# Antibody Fv variants against an HTH cro/C1-type domain-containing protein

The target is an HTH cro/C1-type domain-containing protein.

Target sequence: MENDRWGRRIRAFRKLKRIQQVEFAKKVGMSTSILGKIERGDRLPTEEQLQIIATALDINMDELKGGEKPSTIQGGNKV

Starting Fv, with its heavy (H:) and light (L:) chains each numbered sequentially: VH: EVQLVQSGAEVKKPGESLKISCKGSGYDFILGIYGWVRQMPGKGLEWMGYILGYSSKTRYSEKFKVQVTISADKSISTAYLQWSSLKASDTAMYYCARISLNGNSPGALDVWGQGTLVTVSS VL: DIVMTQTPLSLSVTPGQPASISCRSSQSVVDSDGDTFLHWYLQKPGQSPQLLIYEASNRFSGVPDRFSGSGSGTDFTLKISRVEAEDVGVYYCMQSNQGPPTFGQGTKVEIK

A model of the two together, with the target as the first chain:
Amino acid sequence: MENDRWGRRIRAFRKLKRIQQVEFAKKVGMSTSILGKIERGDRLPTEEQLQIIATALDINMDELKGGEKPSTIQGGNKV
Amino acid sequence: EVQLVQSGAEVKKPGESLKISCKGSGYDFILGIYGWVRQMPGKGLEWMGYILGYSSKTRYSEKFKVQVTISADKSISTAYLQWSSLKASDTAMYYCARISLNGNSPGALDVWGQGTLVTVSS
Amino acid sequence: DIVMTQTPLSLSVTPGQPASISCRSSQSVVDSDGDTFLHWYLQKPGQSPQLLIYEASNRFSGVPDRFSGSGSGTDFTLKISRVEAEDVGVYYCMQSNQGPPTFGQGTKVEIK
């Protein structure tokens, strides 16, 4: 579901950048509880929160959103 | 089907430049992060660096930071690895791979190109 | 850089017998959230590497259940419960926790 996609990508980029959750929560002006819920997909971030998160991660918003349209091809494990 | 397809084998002389490519298909290229891995003849795997598909921001391992340039052209879903002046010691197989963002620990390489053999000899 | 050390460097296994490969890191590959950044790959002869196990113990899509991973902290093990001919190749562990990702030196598995 759509909420899972945002949270997973936020957590993945945060960890790729080696930022601890507590440190990141402080950087983006959220409680660790709220950030944790967002990362797990238990809470949908607002567009404003996404913009703040993308800025703090030093990435483009579209990288965080995964583009305007999700990948259309998920099957195909063979060549 | 999700694929990374690399450009063909290259035979070069020391001092020549080279740019090899890695084209993604079967998914949205801008959603991906692409790494480059070197395998010298008879040796193991070495991480070189990565590039973000959308923004083209890069991160290099220190060993390769001044030896290669990683770039991308998202309009054709292609990442590149480039040398301005090849050395005989650059002879190796070069793989591109997609960094997985799935799970709790990003960094697994879940899709690999077929490799590009680069041979540098006088 | 984190040094990844695999043992043994070479295995010769009778078909149908188990195989076990150890990977030890010079520093923990578990982050402050408790997540493990240890992954296993197989490079079959003449092929590119393929992901087998991610996050120490999770089988990647399409990987047979005879492959299993375990371990924590700095000590990790890949097990093949019954080696088949298609399992020959070089197995690599890789960490993605700190610094540049680094690979173990590889374990060559052969059939005898």

All structures and binding effects here are computed predictions, not measurements.

## Trial 1: H:leucine 52 to methionine

In the starting design, the first baseline, H:Leu52 in CDR-H2 rests against target Glu63. With methionine, predicted binding is about the same, and the mutation is not kept.

H:Met52 lies against target Phe13 and Ile59 instead. The flexible hydrophobic chain seems to trade one contact for others of similar worth.

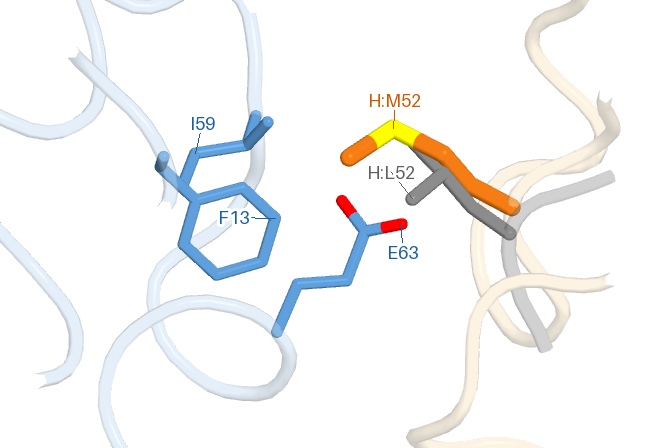
H:leucine 52 to methionine, with the old side chain gray, the new one orange, and target Phe13, Ile59 and Glu63 blue. The close-ups each come from a single predicted structure, whose polar contacts are dashed; the discussion ignores those that don't recur across predictions.

## Trial 2: H:tyrosine 54 to glycine

H:Tyr54 in CDR-H2 covers target Asn60, Asp62 and Glu63 and hydrogen-bonds to Asp62. Computed binding goes up with glycine, and this variant becomes the baseline.

The H:Gly54 backbone hydrogen-bonds to target Glu63. Elsewhere, H:Leu52 reaches target Ile59, and L:Gly99 gains a backbone hydrogen bond to target Arg18. Glycine's small size and conformational freedom may let the loop settle more favorably against this acidic patch.

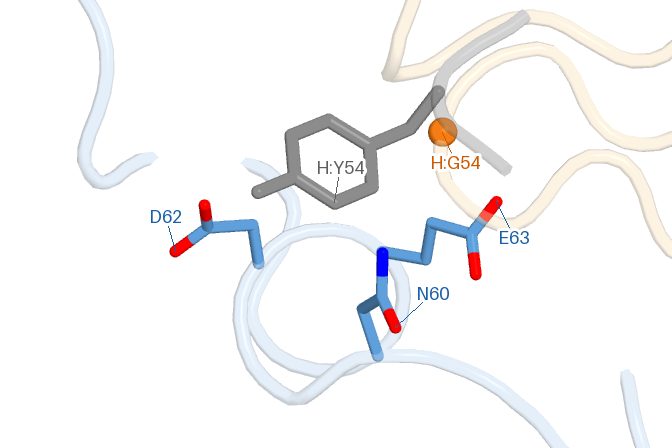
H:tyrosine 54 to glycine, beside target Asn60, Asp62 and Glu63.

## Trial 3: H:lysine 57 to histidine

H:Lys57 in CDR-H2 lies against target Asp58 and forms a salt bridge with it. Histidine leaves computed binding essentially unchanged, so lysine stays.

H:His57 only grazes target Lys17 and Asp58, while L:Asp33 and L:Asp35 gain salt bridges to target Arg11. Those gains may offset the lost charge pair.

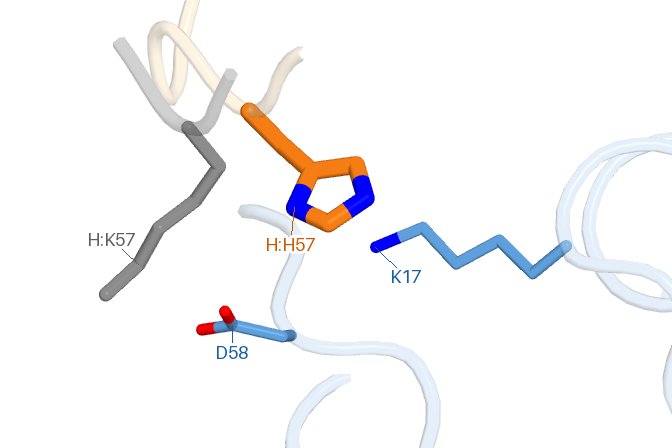
H:lysine 57 to histidine, with target Lys17 and Asp58.

## Trial 4: L:glycine 99 to glutamate

L:Gly99 in CDR-L3 meets target Arg18 through a backbone hydrogen bond. The glutamate variant is predicted to bind more tightly and is carried forward.

L:Glu99 lies along Arg18, which now hydrogen-bonds to the backbones of L:Ser96 and L:Asn97 and is no longer close to the positive H:Arg59. An acidic neighbor probably helps position this target arginine.

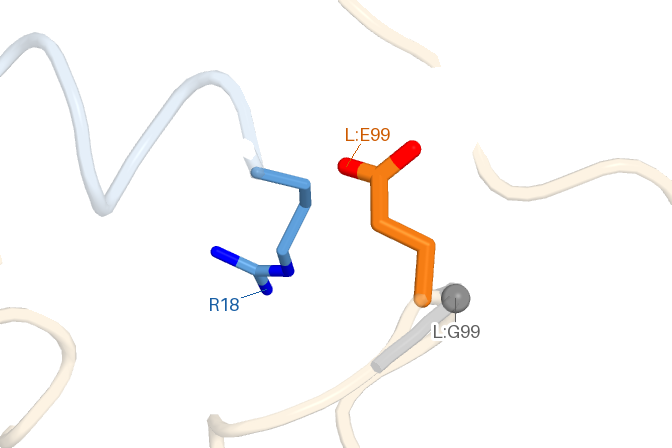
L:glycine 99 to glutamate, next to target Arg18.

## Trial 5: L:phenylalanine 60 to glutamine

L:Phe60 in CDR-L2 has no lasting contact with the target. Glutamine is expected neither to help nor to hurt, and the baseline stands.

The new side chain also stays out of the interface, which likely explains the tolerance.

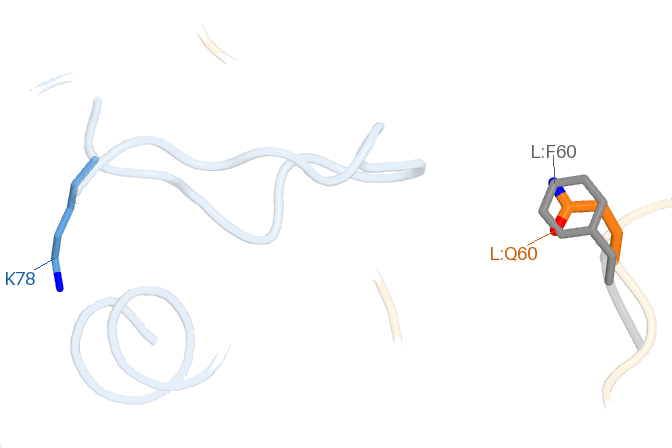
L:phenylalanine 60 to glutamine, shown with target Lys78.

## Trial 6: H:lysine 57 to glutamate

This mutation reverses the charge of H:Lys57, the salt-bridge partner of target Asp58. Predicted binding is weaker, and lysine is retained.

H:Glu57 pairs with target Lys17 but remains against the negative Asp58, and L:Asn97 loses its backbone hydrogen bond to target Arg18. Repulsion between the two acids plausibly outweighs the new salt bridge.

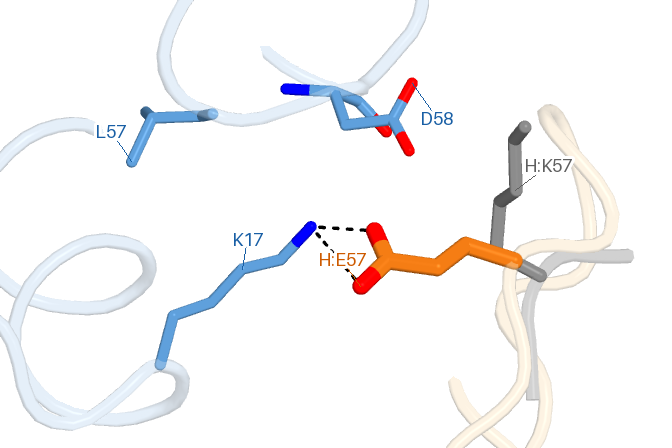
H:lysine 57 to glutamate, with target Lys17, Leu57 and Asp58.

## Trial 7: H:tyrosine 27 to phenylalanine

H:Tyr27 in CDR-H1 just brushes target Arg9. Removing its hydroxyl makes no appreciable difference to computed binding, and the mutation is dropped.

H:Phe27 has no consistent target partner, suggesting that the original glancing contact contributes little.

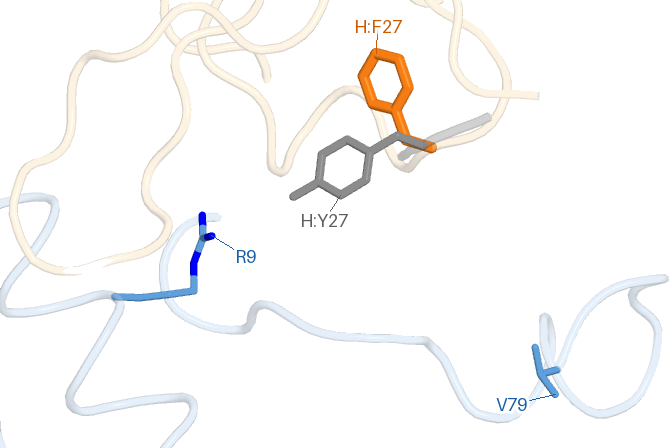
H:tyrosine 27 to phenylalanine, with target Arg9 and Val79.

## Trial 8: L:aspartate 35 to glutamate

L:Asp35 in CDR-L1 forms salt bridges with target Arg11 and Lys15. Computed binding goes down with the longer acid, so aspartate stays.

L:Glu35 keeps Arg11 but loses Lys15. Since the charge is unchanged, the placement of the carboxylate appears to matter.

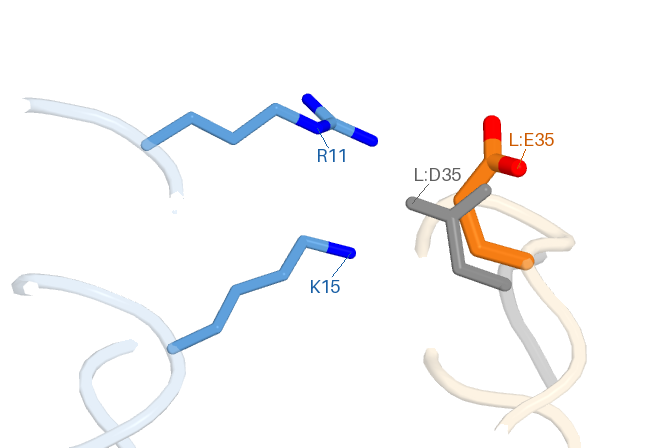
L:aspartate 35 to glutamate, beside target Arg11 and Lys15.

## Trial 9: H:asparagine 102 to glutamine and L:aspartate 31 to glutamate

H:Asn102 in CDR-H3 has no regular target contact, while L:Asp31 in CDR-L1 forms a salt bridge with target Lys15. Together the mutations are expected to hurt, and neither is kept.

H:Gln102 remains uninvolved. L:Glu31 switches to target Arg18, which also gains contact with L:Phe37 but loses its hydrogen bond to the L:Ser96 backbone. Drawing an acid away from Lys15 may be the cost, though neither mutation is tested alone.

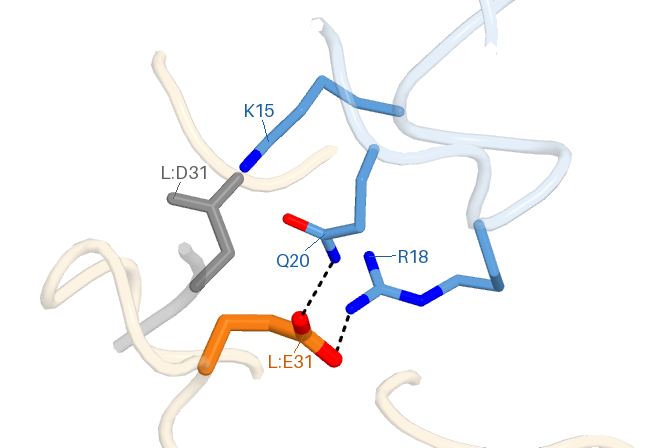
L:aspartate 31 to glutamate, with target Lys15, Arg18 and Gln20.

## Trial 10: L:aspartate 33 to glutamine and L:asparagine 97 to aspartate

L:Asp33 in CDR-L1 makes salt bridges to target Arg14 and Lys15, and the backbone of L:Asn97 in CDR-L3 hydrogen-bonds to target Arg18. The double variant is predicted to bind far worse, leaving the baseline in place.

L:Gln33 manages only a hydrogen bond to Arg14, and L:Asp97 disengages from the target. Removing a negative charge beside two basic residues is a likely cause, but the mutation at L:97 may share the responsibility.

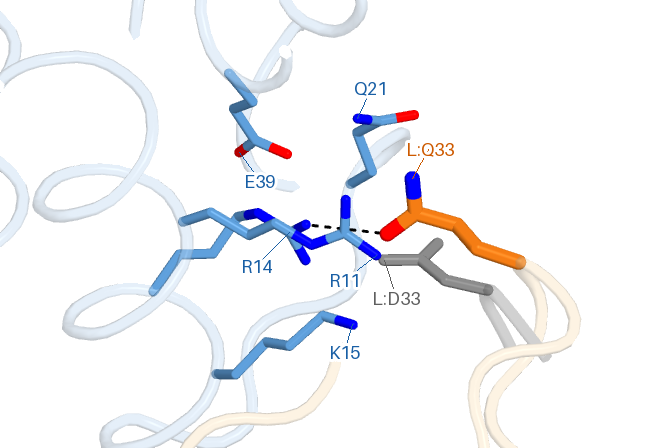
L:aspartate 33 to glutamine, with target residues including Arg11, Arg14 and Lys15.

## Trial 11: L:phenylalanine 37 to asparagine

The ring of L:Phe37 in CDR-L1 presses against target Lys15. Predicted binding is stronger with asparagine, which joins the baseline.

L:Asn37 makes no persistent target contact itself, but H:Ser105 now hydrogen-bonds to Lys15. H:Leu52 replaces H:Leu101 against target Phe13, and L:Asn97 loses its backbone bond to target Arg18. The benefit seems indirect, perhaps because removing the ring gives the lysine's charged tip more polar surroundings.

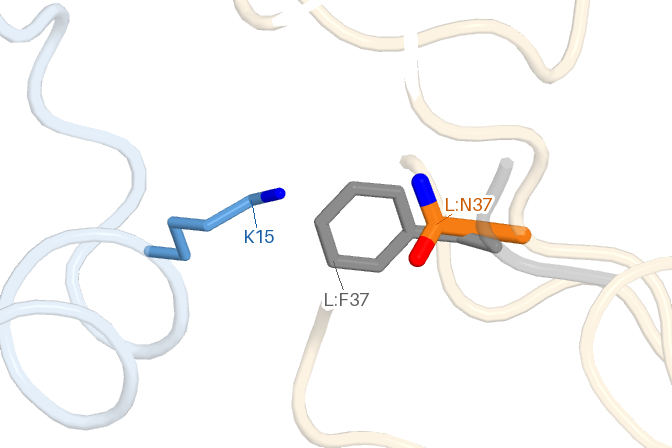
L:phenylalanine 37 to asparagine, with target Lys15.

## Trial 12: H:leucine 52 to valine

H:Leu52 now sits against target Phe13 and Glu63. Computed binding goes down sharply with valine, and leucine stays.

H:Val52 touches the same residues, so the contacts alone do not explain the drop. Given that methionine is tolerated on the starting design, this position may need more reach than a short, beta-branched side chain offers.

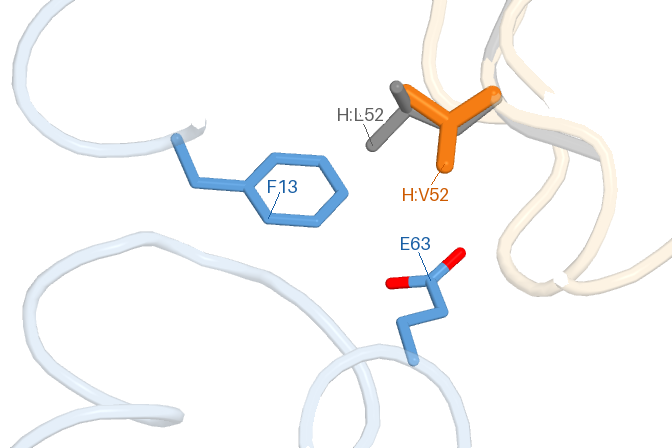
H:leucine 52 to valine near target Phe13 and Glu63, with the old binder superimposed on the new pose.

## Trial 13: H:lysine 57 to methionine

H:Lys57, still paired with target Asp58, gives way to an uncharged chain of similar shape. The variant is predicted to bind more weakly and is set aside.

H:Met57 loses Asp58 and only skims target Lys17, while H:Leu101 comes off target Ala12. Histidine gives up the same salt bridge without a predicted penalty, so the loss may matter when nothing compensates for it.

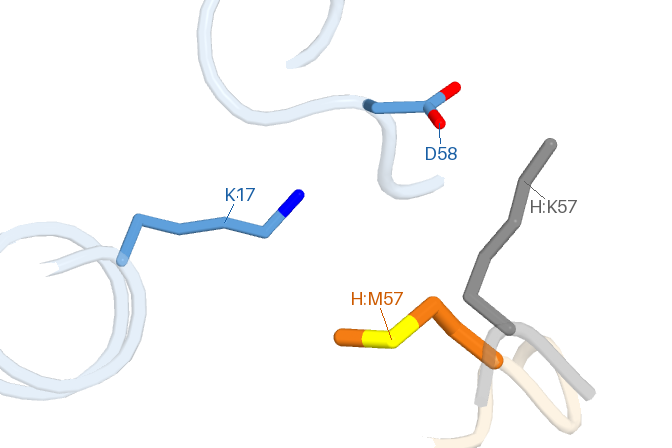
H:lysine 57 to methionine, with target Lys17 and Asp58.

## Trial 14: H:threonine 58 to alanine

H:Thr58 in CDR-H2 does not consistently touch the target. Alanine is expected to hurt binding and is not adopted.

H:Ala58 has no target partner either, but its neighbors change: H:Ser55 loses a hydrogen bond to target Glu63, and H:Lys57 no longer fits closely against target Asp58. Threonine may support the loop shape that presents them.

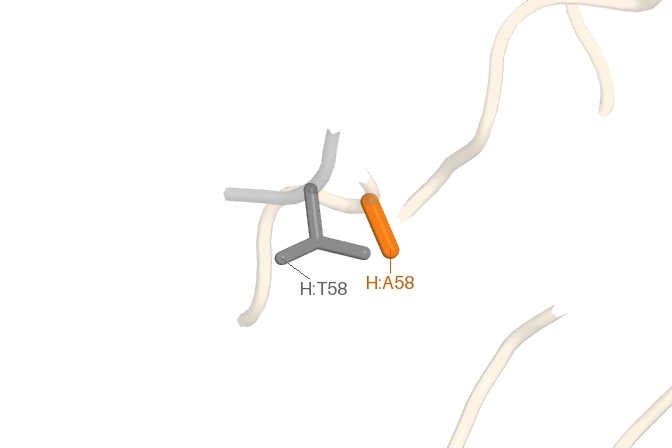
H:threonine 58 to alanine, with no target residue near enough to show.

## Trial 15: H:isoleucine 33 to valine and L:asparagine 97 to valine

H:Ile33 in CDR-H1 contacts target Phe13, and L:Asn97 by now only grazes target Arg18. With both valines the design is predicted to bind better, and it becomes the baseline.

The binder shifts on the target, bringing H:Val33 against target Leu16 and H:Leu101 back against Phe13. L:Val97 remains at the fringe of Arg18. The hydrophobic surfaces may fit better this way, but neither mutation can be credited separately.

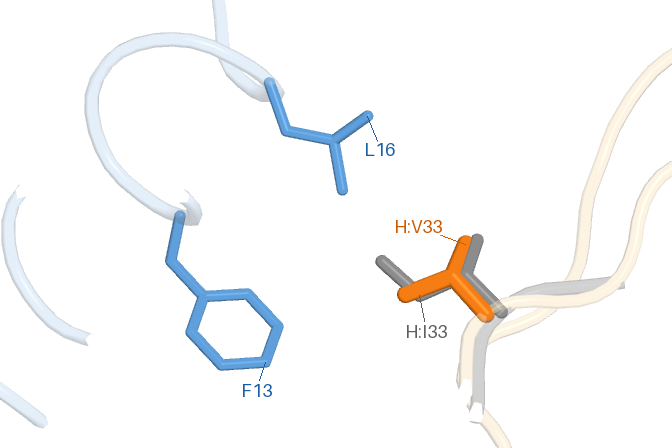
H:isoleucine 33 to valine, beside target Phe13 and Leu16.

## Trial 16: H:valine 33 to isoleucine and L:aspartate 35 to tryptophan

H:Val33 rests on target Leu16, and L:Asp35 forms a salt bridge with target Lys15. Predicted binding is much weaker after the two mutations, and both are discarded.

H:Ile33 returns to target Phe13, L:Trp35 hardly engages Lys15, and L:Ser32 loses contact with target Gln20. The broken Lys15 bridge is a plausible cause, as with glutamate at L:35, though tryptophan's bulk and the restored isoleucine may contribute.

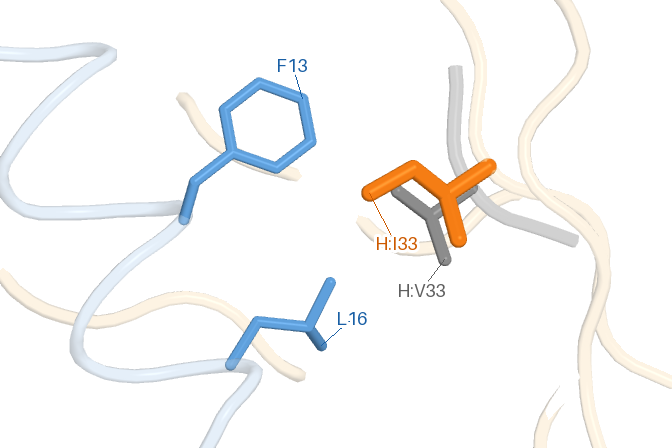
H:valine 33 to isoleucine, beside target Phe13 and Leu16.

## Trial 17: L:glutamate 99 to lysine

In this baseline, L:Glu99 both lies along target Arg18 and forms a salt bridge with it. Reversing the charge sends computed binding down, so glutamate remains.

L:Lys99 makes only marginal contact with Arg18. The lost attraction apparently outweighs a new hydrogen bond between that arginine and the L:Val97 backbone, consistent with glutamate's predicted advantage over glycine.

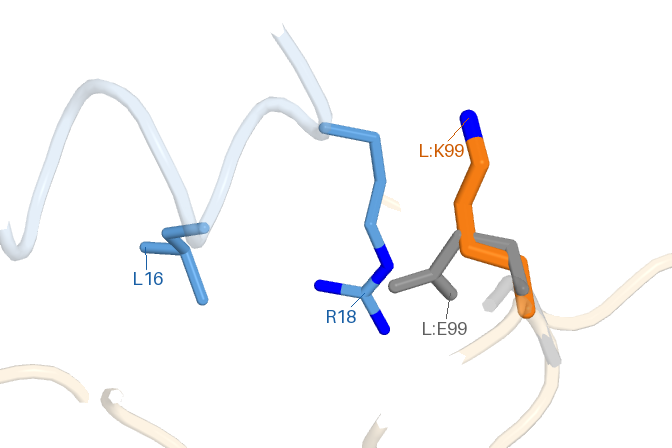
L:glutamate 99 to lysine, with target Leu16 and Arg18.

## Trial 18: H:leucine 31 to histidine

H:Leu31 in CDR-H1 touches target Arg9 and Gly66, and its backbone hydrogen-bonds to Arg9. The histidine variant is predicted to bind about as well, and the baseline is unchanged.

H:His31 keeps the backbone bond, lies over target Gly66 and Gly67, and hydrogen-bonds to the Gly67 backbone. These additions may simply balance the lost packing against Arg9.

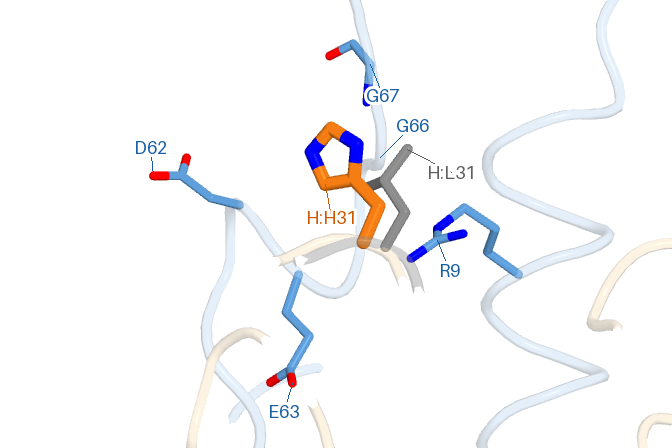
H:leucine 31 to histidine, with target residues including Arg9, Gly66 and Gly67.

## The resulting design and what the predictions favor

The best design of the series: VH: EVQLVQSGAEVKKPGESLKISCKGSGYDFILGVYGWVRQMPGKGLEWMGYILGGSSKTRYSEKFKVQVTISADKSISTAYLQWSSLKASDTAMYYCARISLNGNSPGALDVWGQGTLVTVSS VL: DIVMTQTPLSLSVTPGQPASISCRSSQSVVDSDGDTNLHWYLQKPGQSPQLLIYEASNRFSGVPDRFSGSGSGTDFTLKISRVEAEDVGVYYCMQSVQEPPTFGQGTKVEIK

It carries H:tyrosine 54 to glycine, L:glycine 99 to glutamate, L:phenylalanine 37 to asparagine, H:isoleucine 33 to valine and L:asparagine 97 to valine. It is predicted to bind far better than the start, and its interface is modelled with confidence.

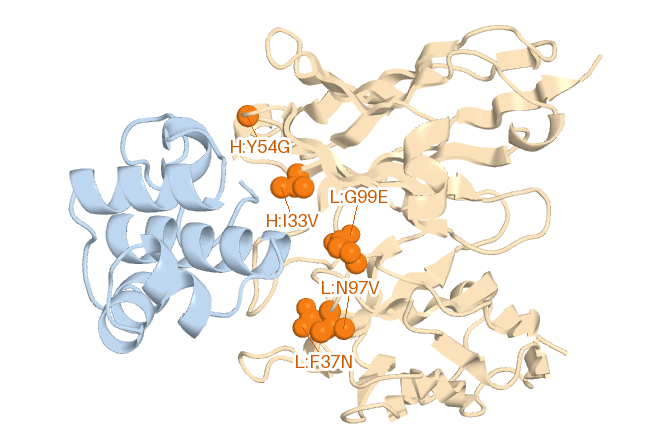
The final complex, with the target pale blue, the binder pale orange and the side chains that differ from the start as orange spheres.

Opposite the target's basic Arg14, Lys15 and Arg18, the predictions favor well-placed light-chain acids. Short aspartates at L:31, L:33 and L:35 gather around Lys15, L:Asp33 also reaches Arg14, and L:Glu99 pairs with Arg18. Asparagine is preferred to phenylalanine at L:37, while H:Ser105 and the H:Asn104 backbone add hydrogen bonds to Lys15.

Over target Ala12, Phe13 and Leu16, the favored design places a largely hydrophobic surface made of H:Val33, H:Tyr50, H:Leu52, H:Leu101 and H:Pro106. The support for H:Val33 comes only together with L:Val97. Facing target Asp58 and Glu63, the predictions favor glycine at H:54, the hydrogen bonds of H:Ser55, and lysine or possibly histidine at H:57, with H:Thr58 left intact.

They argue against lengthening or removing the CDR-L1 aspartates, although only L:35 is tested alone. They also disfavor valine at H:52, glutamate or methionine at H:57, and a positive charge at L:99.